# Designing a nanobody against a plasmid stabilization system protein

The target is a plasmid stabilization system protein from Bacteroidia, and the binder is a nanobody (VHH). The targeted face consists mainly of helices, with a short stretch of strand at its edge. It poses a mixed chemical problem: aromatic and aliphatic side chains offer a greasy surface, but acids, a base and amides sit among them. A binder has to cover the greasy part while giving its charged and polar neighbors suitable partners. The structures and the binding outcomes below are all computational predictions, not laboratory measurements.

Target sequence: MEDYKISWTSRAVKDLRKIYNFYTEQIGEDKAFEIIQSLVNQVDILSDSKFVEIGAVDEQFSHLKRTYKKLIEHNIKITYRTSDNSNTVYINRVFDTRQNPNKNK

Starting binder sequence: QVQLQESGGGLVQAGGSLRLSCAASGSVSVLYDLTWYRQAPGKQREWVATMEPGEPTKYASSVEGRFTLSRDNAKNTVYLQMNSLKPEDTAVYYCNLDQFGKEYWGQGTQVTVSS

Numbering runs sequentially along each chain, so it differs from standard antibody schemes. In the starting model, binder F100 in CDR3 covers target Y20, F33 and I36, while its near neighbor K102 forms a salt bridge with target E29. In CDR1, S27 rests on target F33 and L31 on target W8. In CDR2, E55 hydrogen-bonds to target S10. This is the first parent sequence.

## Trial 1: S27N + G54A + K102R

These mutations touch all three loops. S27 lies against target F33, G54 makes only light contact with W8, T9 and S10, and K102 pairs with E29. The triple mutant ranks higher than its parent and becomes the new parent sequence. N27 keeps F33 and adds a hydrogen bond to D30; R102 keeps the E29 salt bridge and also reaches Y20. A54 touches only W8, lightly, and E55 loses its bond to S10. Arginine probably suits position 102 because it preserves the positive charge facing an acid, but the gain belongs to the set.

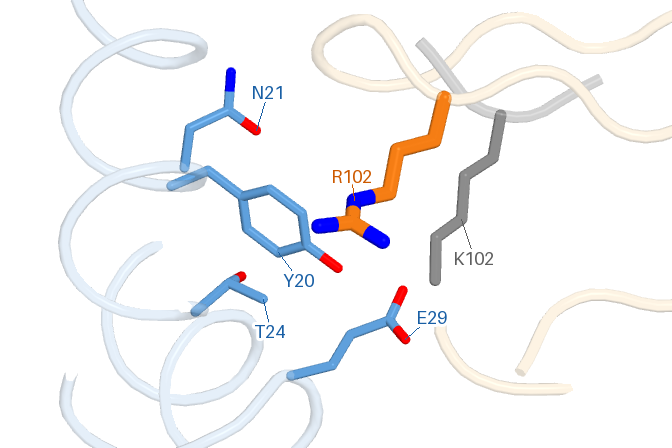
Close-up of K102R, with the old side chain in gray, the new one in orange and target residues Y20, N21, T24 and E29 in blue. The close-ups each come from a single predicted structure, whose polar contacts are dashed; the description keeps to bonds found in a majority of the models.

## Trial 2: N27G + A54V + R102F

N27, which bonds to target D30 and covers F33, becomes glycine and so gives up its side chain. A54, lightly touching W8, grows to valine, and R102, which pairs with E29 and lies along Y20, becomes phenylalanine. By the score this variant is far inferior, and the parent sequence stands. The model finds no dependable placement for it, so there are no new contacts to read. One plausible factor is that phenylalanine has no charge to offer E29.

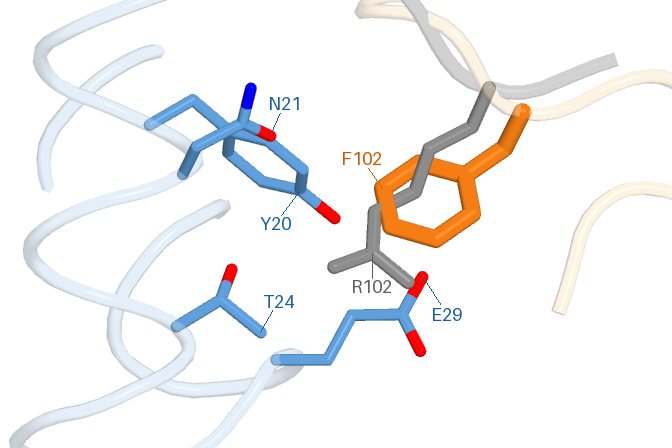
Close-up of R102F beside target residues Y20, N21, T24 and E29.

## Trial 3: S29M + L31A + G101Y

In CDR1, S29 lightly touches target F33, Q37 and V40, while L31 rests against W8. In CDR3, G101 just grazes R17. The combination ranks far lower, and the parent sequence is kept. No trustworthy docked arrangement emerges. Alanine offers W8 less nonpolar surface than leucine does, which may contribute, though the other two mutations could matter as much.

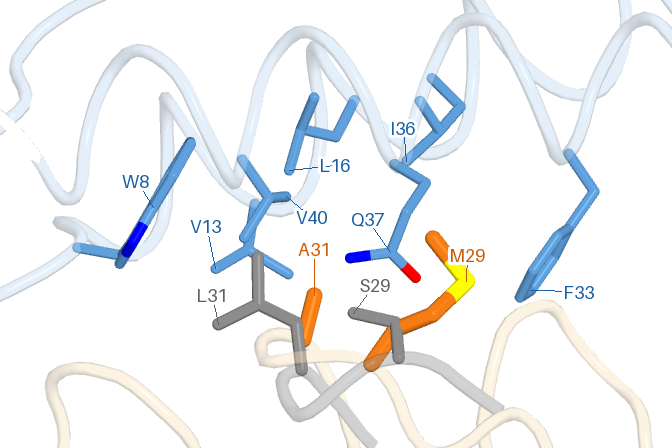
Close-up of S29M and L31A with target residues W8, V13, L16, F33, I36, Q37 and V40.

## Trial 4: L31V + A54E + G101F

L31 again starts against target W8, A54 in CDR2 touches the same tryptophan lightly, and G101 in CDR3 has its slight contact with R17. Far inferior by the score, this variant leaves the parent sequence unchanged. Its pose is too uncertain to interpret. Phenylalanine is much larger than glycine, so crowding at position 101 is a possible cause, but nothing here separates it from the changes at 31 and 54.

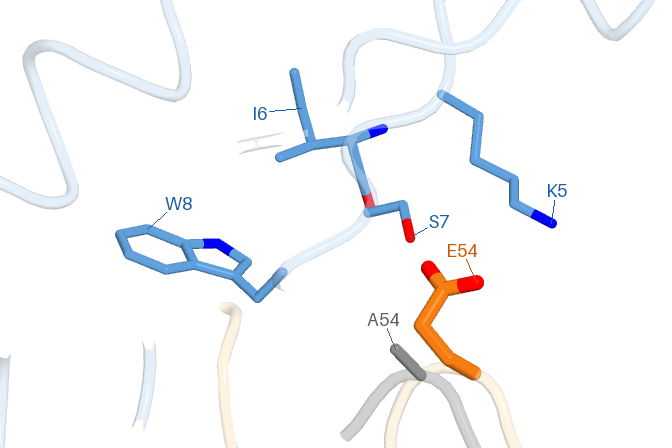
Close-up of A54E near target residues K5, I6, S7 and W8.

## Trial 5: V28I + S29N + Q99N

V28 and S29 are neighbors in CDR1: V28 lightly touches target F33 and Q37, and S29 touches those two and V40. Q99, in CDR3, has slight contact with F33. Together the mutations rank higher, and all three are carried forward in the new parent sequence. N29 now hydrogen-bonds to Q37 and lies against Q37 and V40, the backbone of I28 also bonds to Q37, and N99 settles on F33. N27 trades its packing on F33 for a hydrogen bond to Q37, and E55 regains its bond to S10. Asparagine at 29 likely helps by matching the polar amide of Q37.

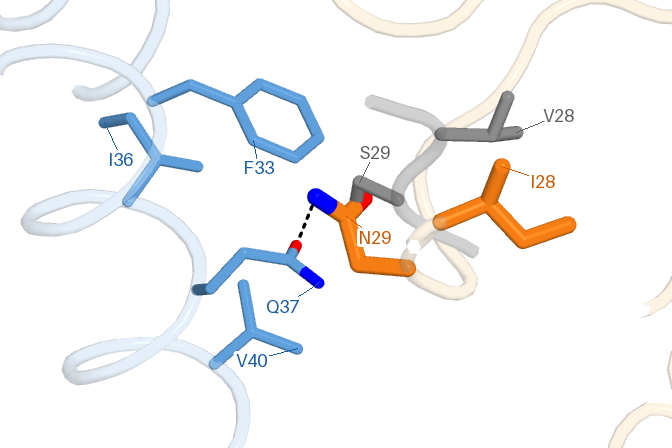
Close-up of V28I and S29N with target residues F33, I36, Q37 and V40.

## Trial 6: I28Y + N29Y + A54N

The backbone of I28 bonds to target Q37, as does N29, which also covers V40. A54 now lies against T9 and S10. This variant ranks far lower than the parent sequence, which remains in place. The whole binder shifts: Y28 has no lasting contact, Y29 only grazes R17, and N54 touches S7, W8, T9 and S10 lightly. L31 leaves W8, and E55 loses S10. Two adjacent tyrosines are probably too bulky for the earlier fit.

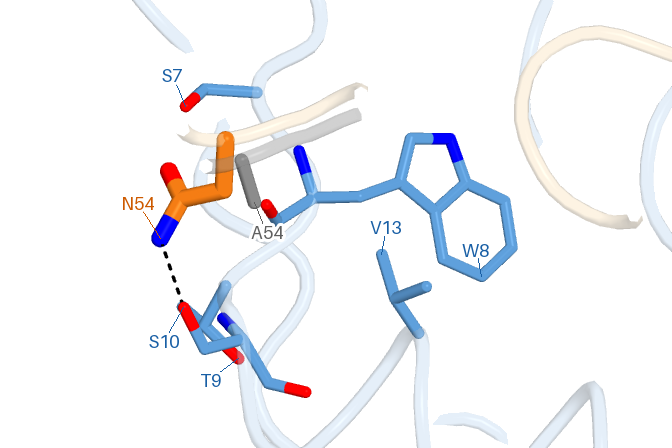
Close-up of A54N around target residues S7, W8, T9, S10 and V13.

## Trial 7: I28L + L31Y

Both mutations are in CDR1. I28 bonds to target Q37 through its backbone, and L31 lies against W8. The pair is far inferior by the score, so the parent sequence holds. The model gives no reliable view of the new contacts. Tyrosine is larger and more polar than leucine, which may suit position 31 poorly; the milder change at 28 cannot be ruled out as a contributor.

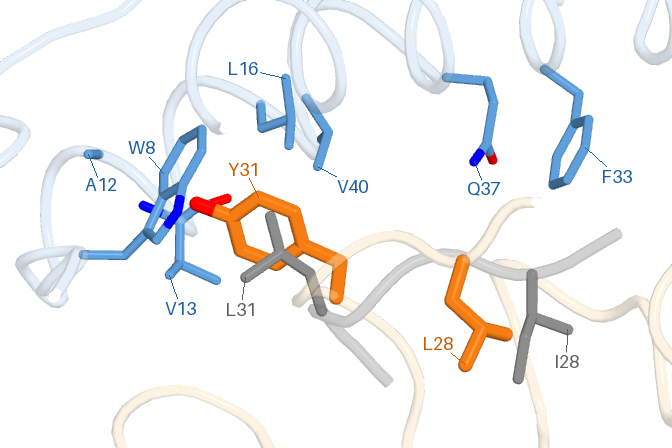
Close-up of I28L and L31Y with target residues W8, A12, V13, L16, F33, Q37 and V40.

## Trial 8: N27S + V30S + D98E

N27 hydrogen-bonds to target Q37, V30 has slight contact with V40, and D98 in CDR3 has no steady target contact. The variant draws level with the parent sequence, which is kept. S27 retains the bond to Q37, S30 lightly touches V40 and D44, and E98 still meets nothing. The backbone of N29 adds a bond to Q37, and L31 reaches V40. Serine, small and polar, can plausibly stand in for asparagine at 27.

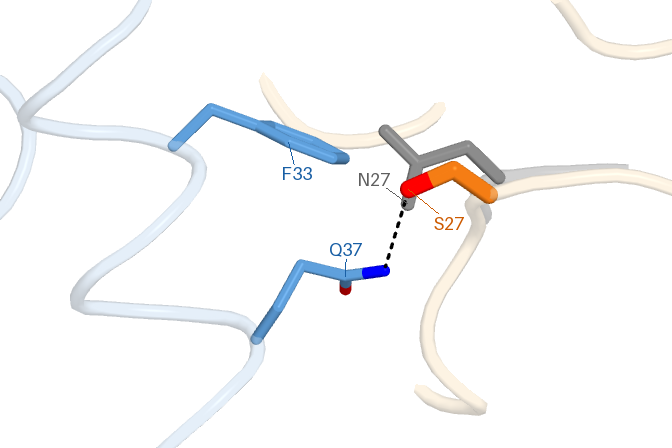
Close-up of N27S with target residues F33 and Q37.

## Trial 9: N27T + N29Y + D33Y

N27 and N29 both bond to target Q37, with N29 also against V40. D33, later in CDR1, forms a salt bridge with R17. The triple mutant ranks far lower, and the parent sequence carries on. No pose can be trusted. Tyrosine at 33 removes the negative charge that faces R17, a likely cost, although N29Y changes a second important contact at the same time.

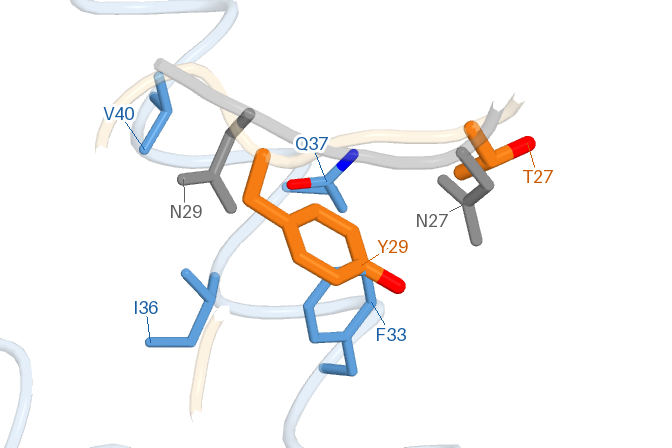
Close-up of N27T and N29Y, with the variant laid onto the earlier design's pose, near target residues F33, I36, Q37 and V40.

## Trial 10: E55R + N99V

E55 in CDR2 hydrogen-bonds to target S10, while N99 in CDR3 lies on F33. By the score, the double mutant is far inferior to the parent sequence, which stays. Its placement is unresolved. Arginine reverses the charge at 55, which may disturb that corner, but this pairing cannot divide the loss between the two positions.

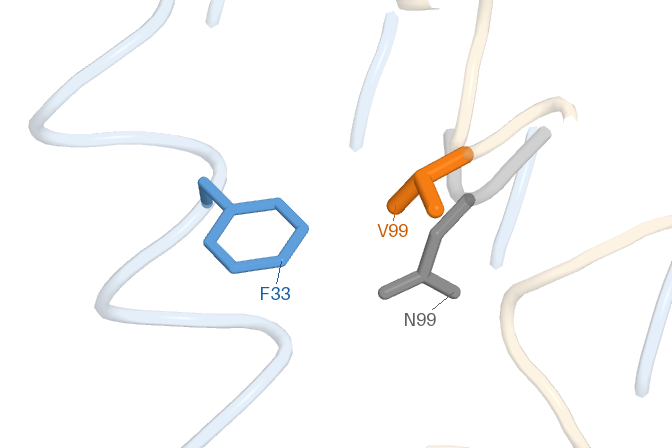
Close-up of N99V at target residue F33, with the variant laid onto the earlier design's pose.

## Trial 11: N27F + I28N + A54P

N27 hydrogen-bonds to target Q37, and I28 does so through its backbone; A54 rests against T9 and S10. With all three replaced, the design ranks far lower, and the parent sequence is retained. The model does not commit to a binding arrangement. Phenylalanine has no side-chain group to hydrogen-bond with Q37, which probably counts against it at 27.

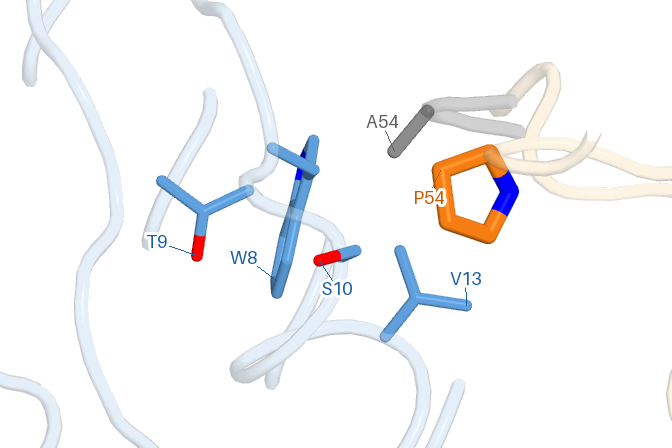
Close-up of A54P beside target residues W8, T9, S10 and V13.

## Trial 12: N29I + P53L

N29 bonds to target Q37 and covers V40, while P53 in CDR2 lies against V13. The result is far inferior by the score, and the parent sequence is unchanged. No credible interface appears. Isoleucine could still face V40 but lacks an amide for Q37, so lost polarity is a reasonable suspect; P53L may share the blame.

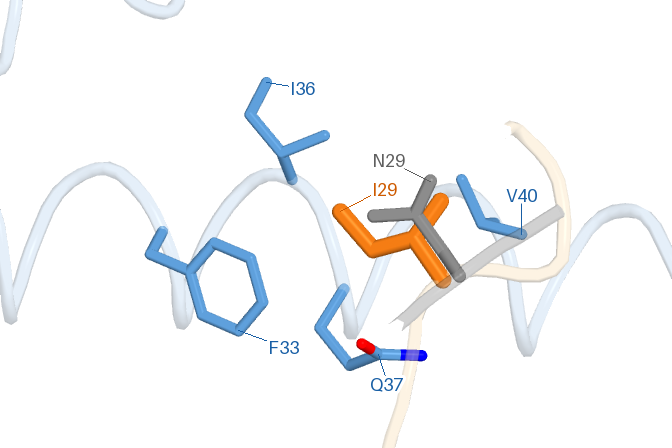
Close-up of N29I with target residues F33, I36, Q37 and V40.

## Trial 13: E55Y + F100P + R102E

E55 bonds to target S10. F100, central in CDR3, covers L16, R17, Y20, F33 and I36, and its backbone bonds to Y20. R102 now pairs with both E29 and D30 and touches F33. Changing all three produces a variant that ranks far lower, leaving the parent sequence in place. The predicted pose is unreliable. Glutamate at 102 would set negative charge near two acids, so repulsion is a likely part of the penalty.

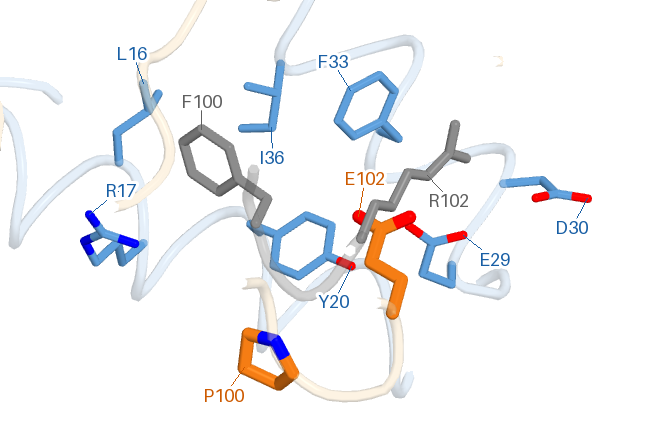
Close-up of F100P and R102E, with the variant laid onto the earlier design's pose, near target residues L16, R17, Y20, E29, D30, F33 and I36.

## Trial 14: N27H + F100W + R102Q

N27 starts with its hydrogen bond to target Q37, F100 with its broad greasy contact, and R102 with its salt bridges to E29 and D30. The variant is far inferior by the score, and the parent sequence persists. Its contacts cannot be assigned with confidence. Glutamine is polar but uncharged, so it cannot replace those salt bridges; whether tryptophan would fit at 100 by itself remains open.

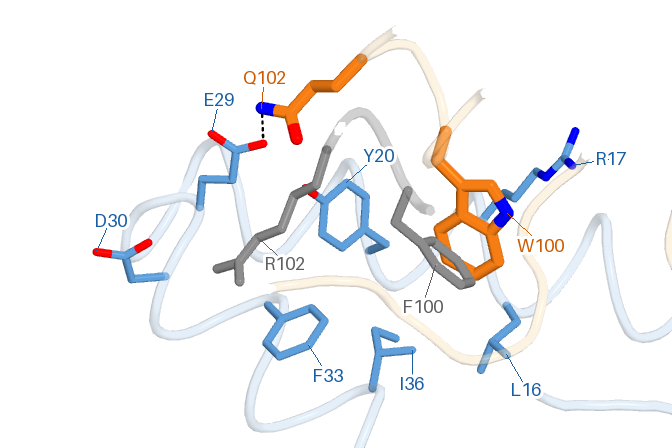
Close-up of F100W and R102Q with target residues L16, R17, Y20, E29, D30, F33 and I36.

## Trial 15: L31M + N99I + R102W

L31 lies on target W8, N99 on F33, and R102 pairs with E29 and D30 while also touching F33. This combination ranks far lower, and the parent sequence is kept. The model offers no firm interface. Tryptophan carries no charge for the two acids, which probably hurts. The effects of methionine and isoleucine remain hidden within the set.

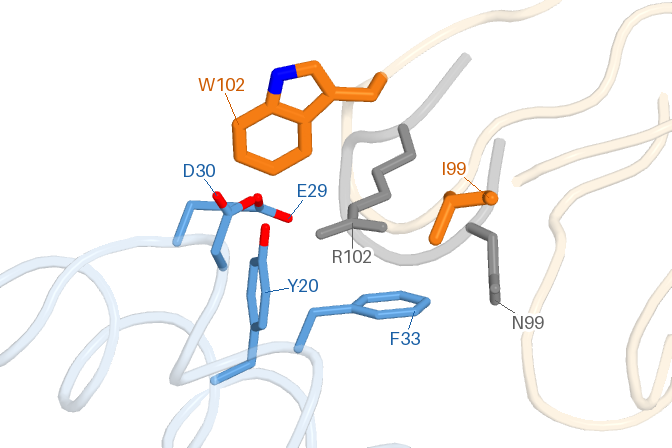
Close-up of N99I and R102W, with the variant laid onto the earlier design's pose, near target residues Y20, E29, D30 and F33.

## Trial 16: N27G + N29K + R102K

N27 and N29 both hydrogen-bond to target Q37, with N29 also covering V40, and R102 forms salt bridges with E29 and D30. The mutant is far inferior by the score, so the parent sequence remains. Its pose is left undetermined. Lysine at 102 keeps the positive charge and pairs with E29 in the starting design, so the changes at 27 and 29 may weigh more heavily.

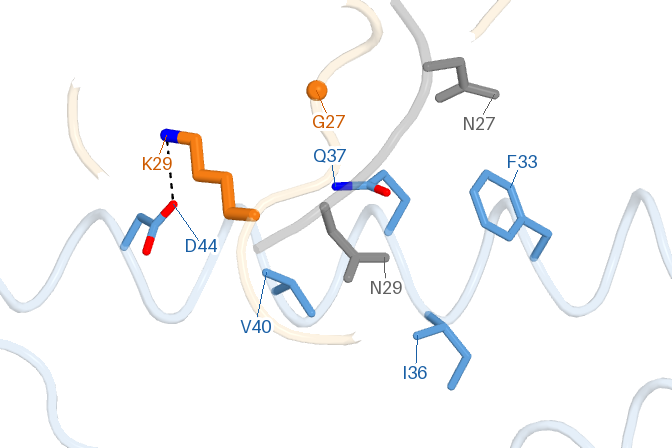
Close-up of N27G and N29K with target residues F33, I36, Q37, V40 and D44.

## Trial 17: V30S + D98K

V30 in CDR1 lightly touches target V40, and D98 in CDR3 has no steady contact with the target. The double mutant ranks higher, and both mutations enter the new parent sequence. S30 makes slight contact with V40 and D44, while K98 still touches nothing steadily. These contacts do not explain the gain. V30S also appears in the level result of trial 8, but with different partners, so neither mutation can be credited alone.

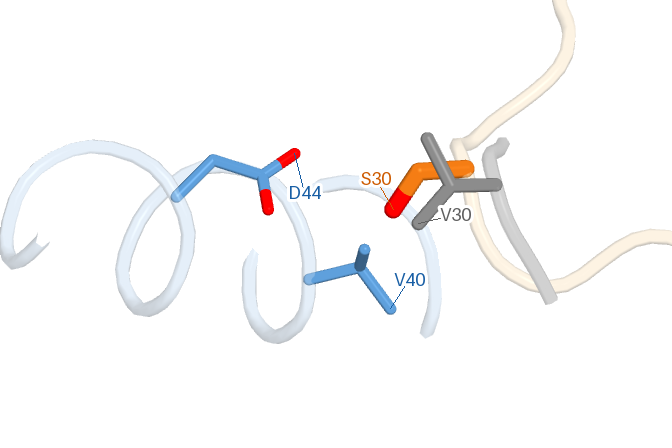
Close-up of V30S with target residues V40 and D44.

## Trial 18: I28N + N29F

I28 bonds to target Q37 through its backbone. N29 does so through both backbone and side chain, and also covers Q37 and V40. The pair ranks far lower than the parent sequence, which is retained. N28 finds V40, but F29 has no steady target contact. Phenylalanine cannot replace the side-chain hydrogen bond of asparagine, which likely accounts for some of the loss.

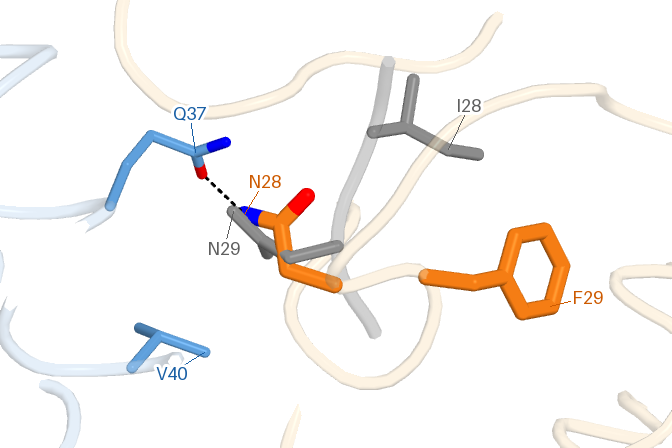
Close-up of I28N and N29F, with the old binder laid onto the new pose, near target residues Q37 and V40.

## Trial 19: I28H + N29V + R102F

I28 and N29 hold target Q37 as before, and R102 pairs with E29 and D30 while lying against F33. The variant is far inferior by the score, and the parent sequence stands. The binder moves: H28 reaches I6 and W8 and bonds to D44, V29 has no steady contact, and F102 lies on F33 and Q37. N27 loses Q37, and N99 loses F33. The greasy contacts of F102 probably do not repay the missing salt bridges.

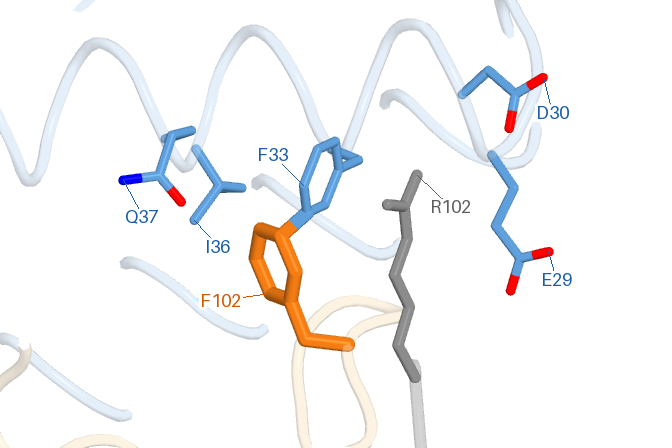
Close-up of R102F with target residues E29, D30, F33, I36 and Q37.

## The final design

The best design overall is the parent sequence set in trial 17. It ranks far higher than the starting design, and its predicted interface is moderately confident.

Final binder sequence: QVQLQESGGGLVQAGGSLRLSCAASGNINSLYDLTWYRQAPGKQREWVATMEPAEPTKYASSVEGRFTLSRDNAKNTVYLQMNSLKPEDTAVYYCNLKNFGREYWGQGTQVTVSS

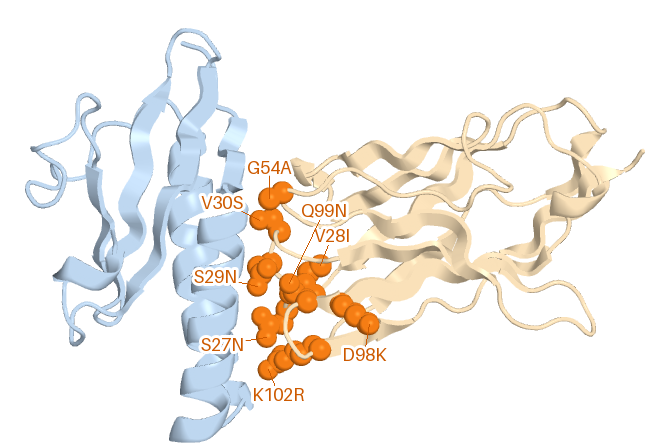
The whole final complex, with the target in pale blue, the binder in pale orange and the side chains that differ from the start as orange spheres.

## What this target wants from a binder

The predictions favor a greasy CDR3 center flanked by charge. Binder F100 covers target L16, R17, Y20, F33 and I36; proline and tryptophan both rank far lower there, though always alongside a change at 102. Position 102 favors a positive charge for E29 and D30. Arginine is the safest choice, lysine pairs with E29 in the starting design, and neutral or acidic replacements all sit in far lower-ranked sets.

In CDR1, N29 should be kept for its match to target Q37 and V40. Large, greasy or charged replacements lose heavily in every combination tried. Position 27 favors a small polar side chain: asparagine is preferred and serine appears tolerable, while threonine is tried only in a losing set. Isoleucine suits 28, where its backbone bonds to Q37. Leucine suits 31, against W8 and V40, and every set that replaces it ranks far lower. D33 is worth keeping as the acidic partner of R17.

In CDR2, alanine at 54 is a sound small choice, and E55 and P53 are best left alone. In CDR3, N99 looks a better match for F33 than the branched greasy residues tried, and G101 is best kept free of aromatic bulk. These cautions come from combined mutations, so each remains provisional. S30 and K98 belong to a higher-ranked pair, but their contacts do not show why.

The broad advice is to preserve the charge pairs and the polar match to Q37 around F100, and to avoid trading them for extra greasy bulk. Testing the doubtful positions one mutation at a time would show which of these lessons stand alone.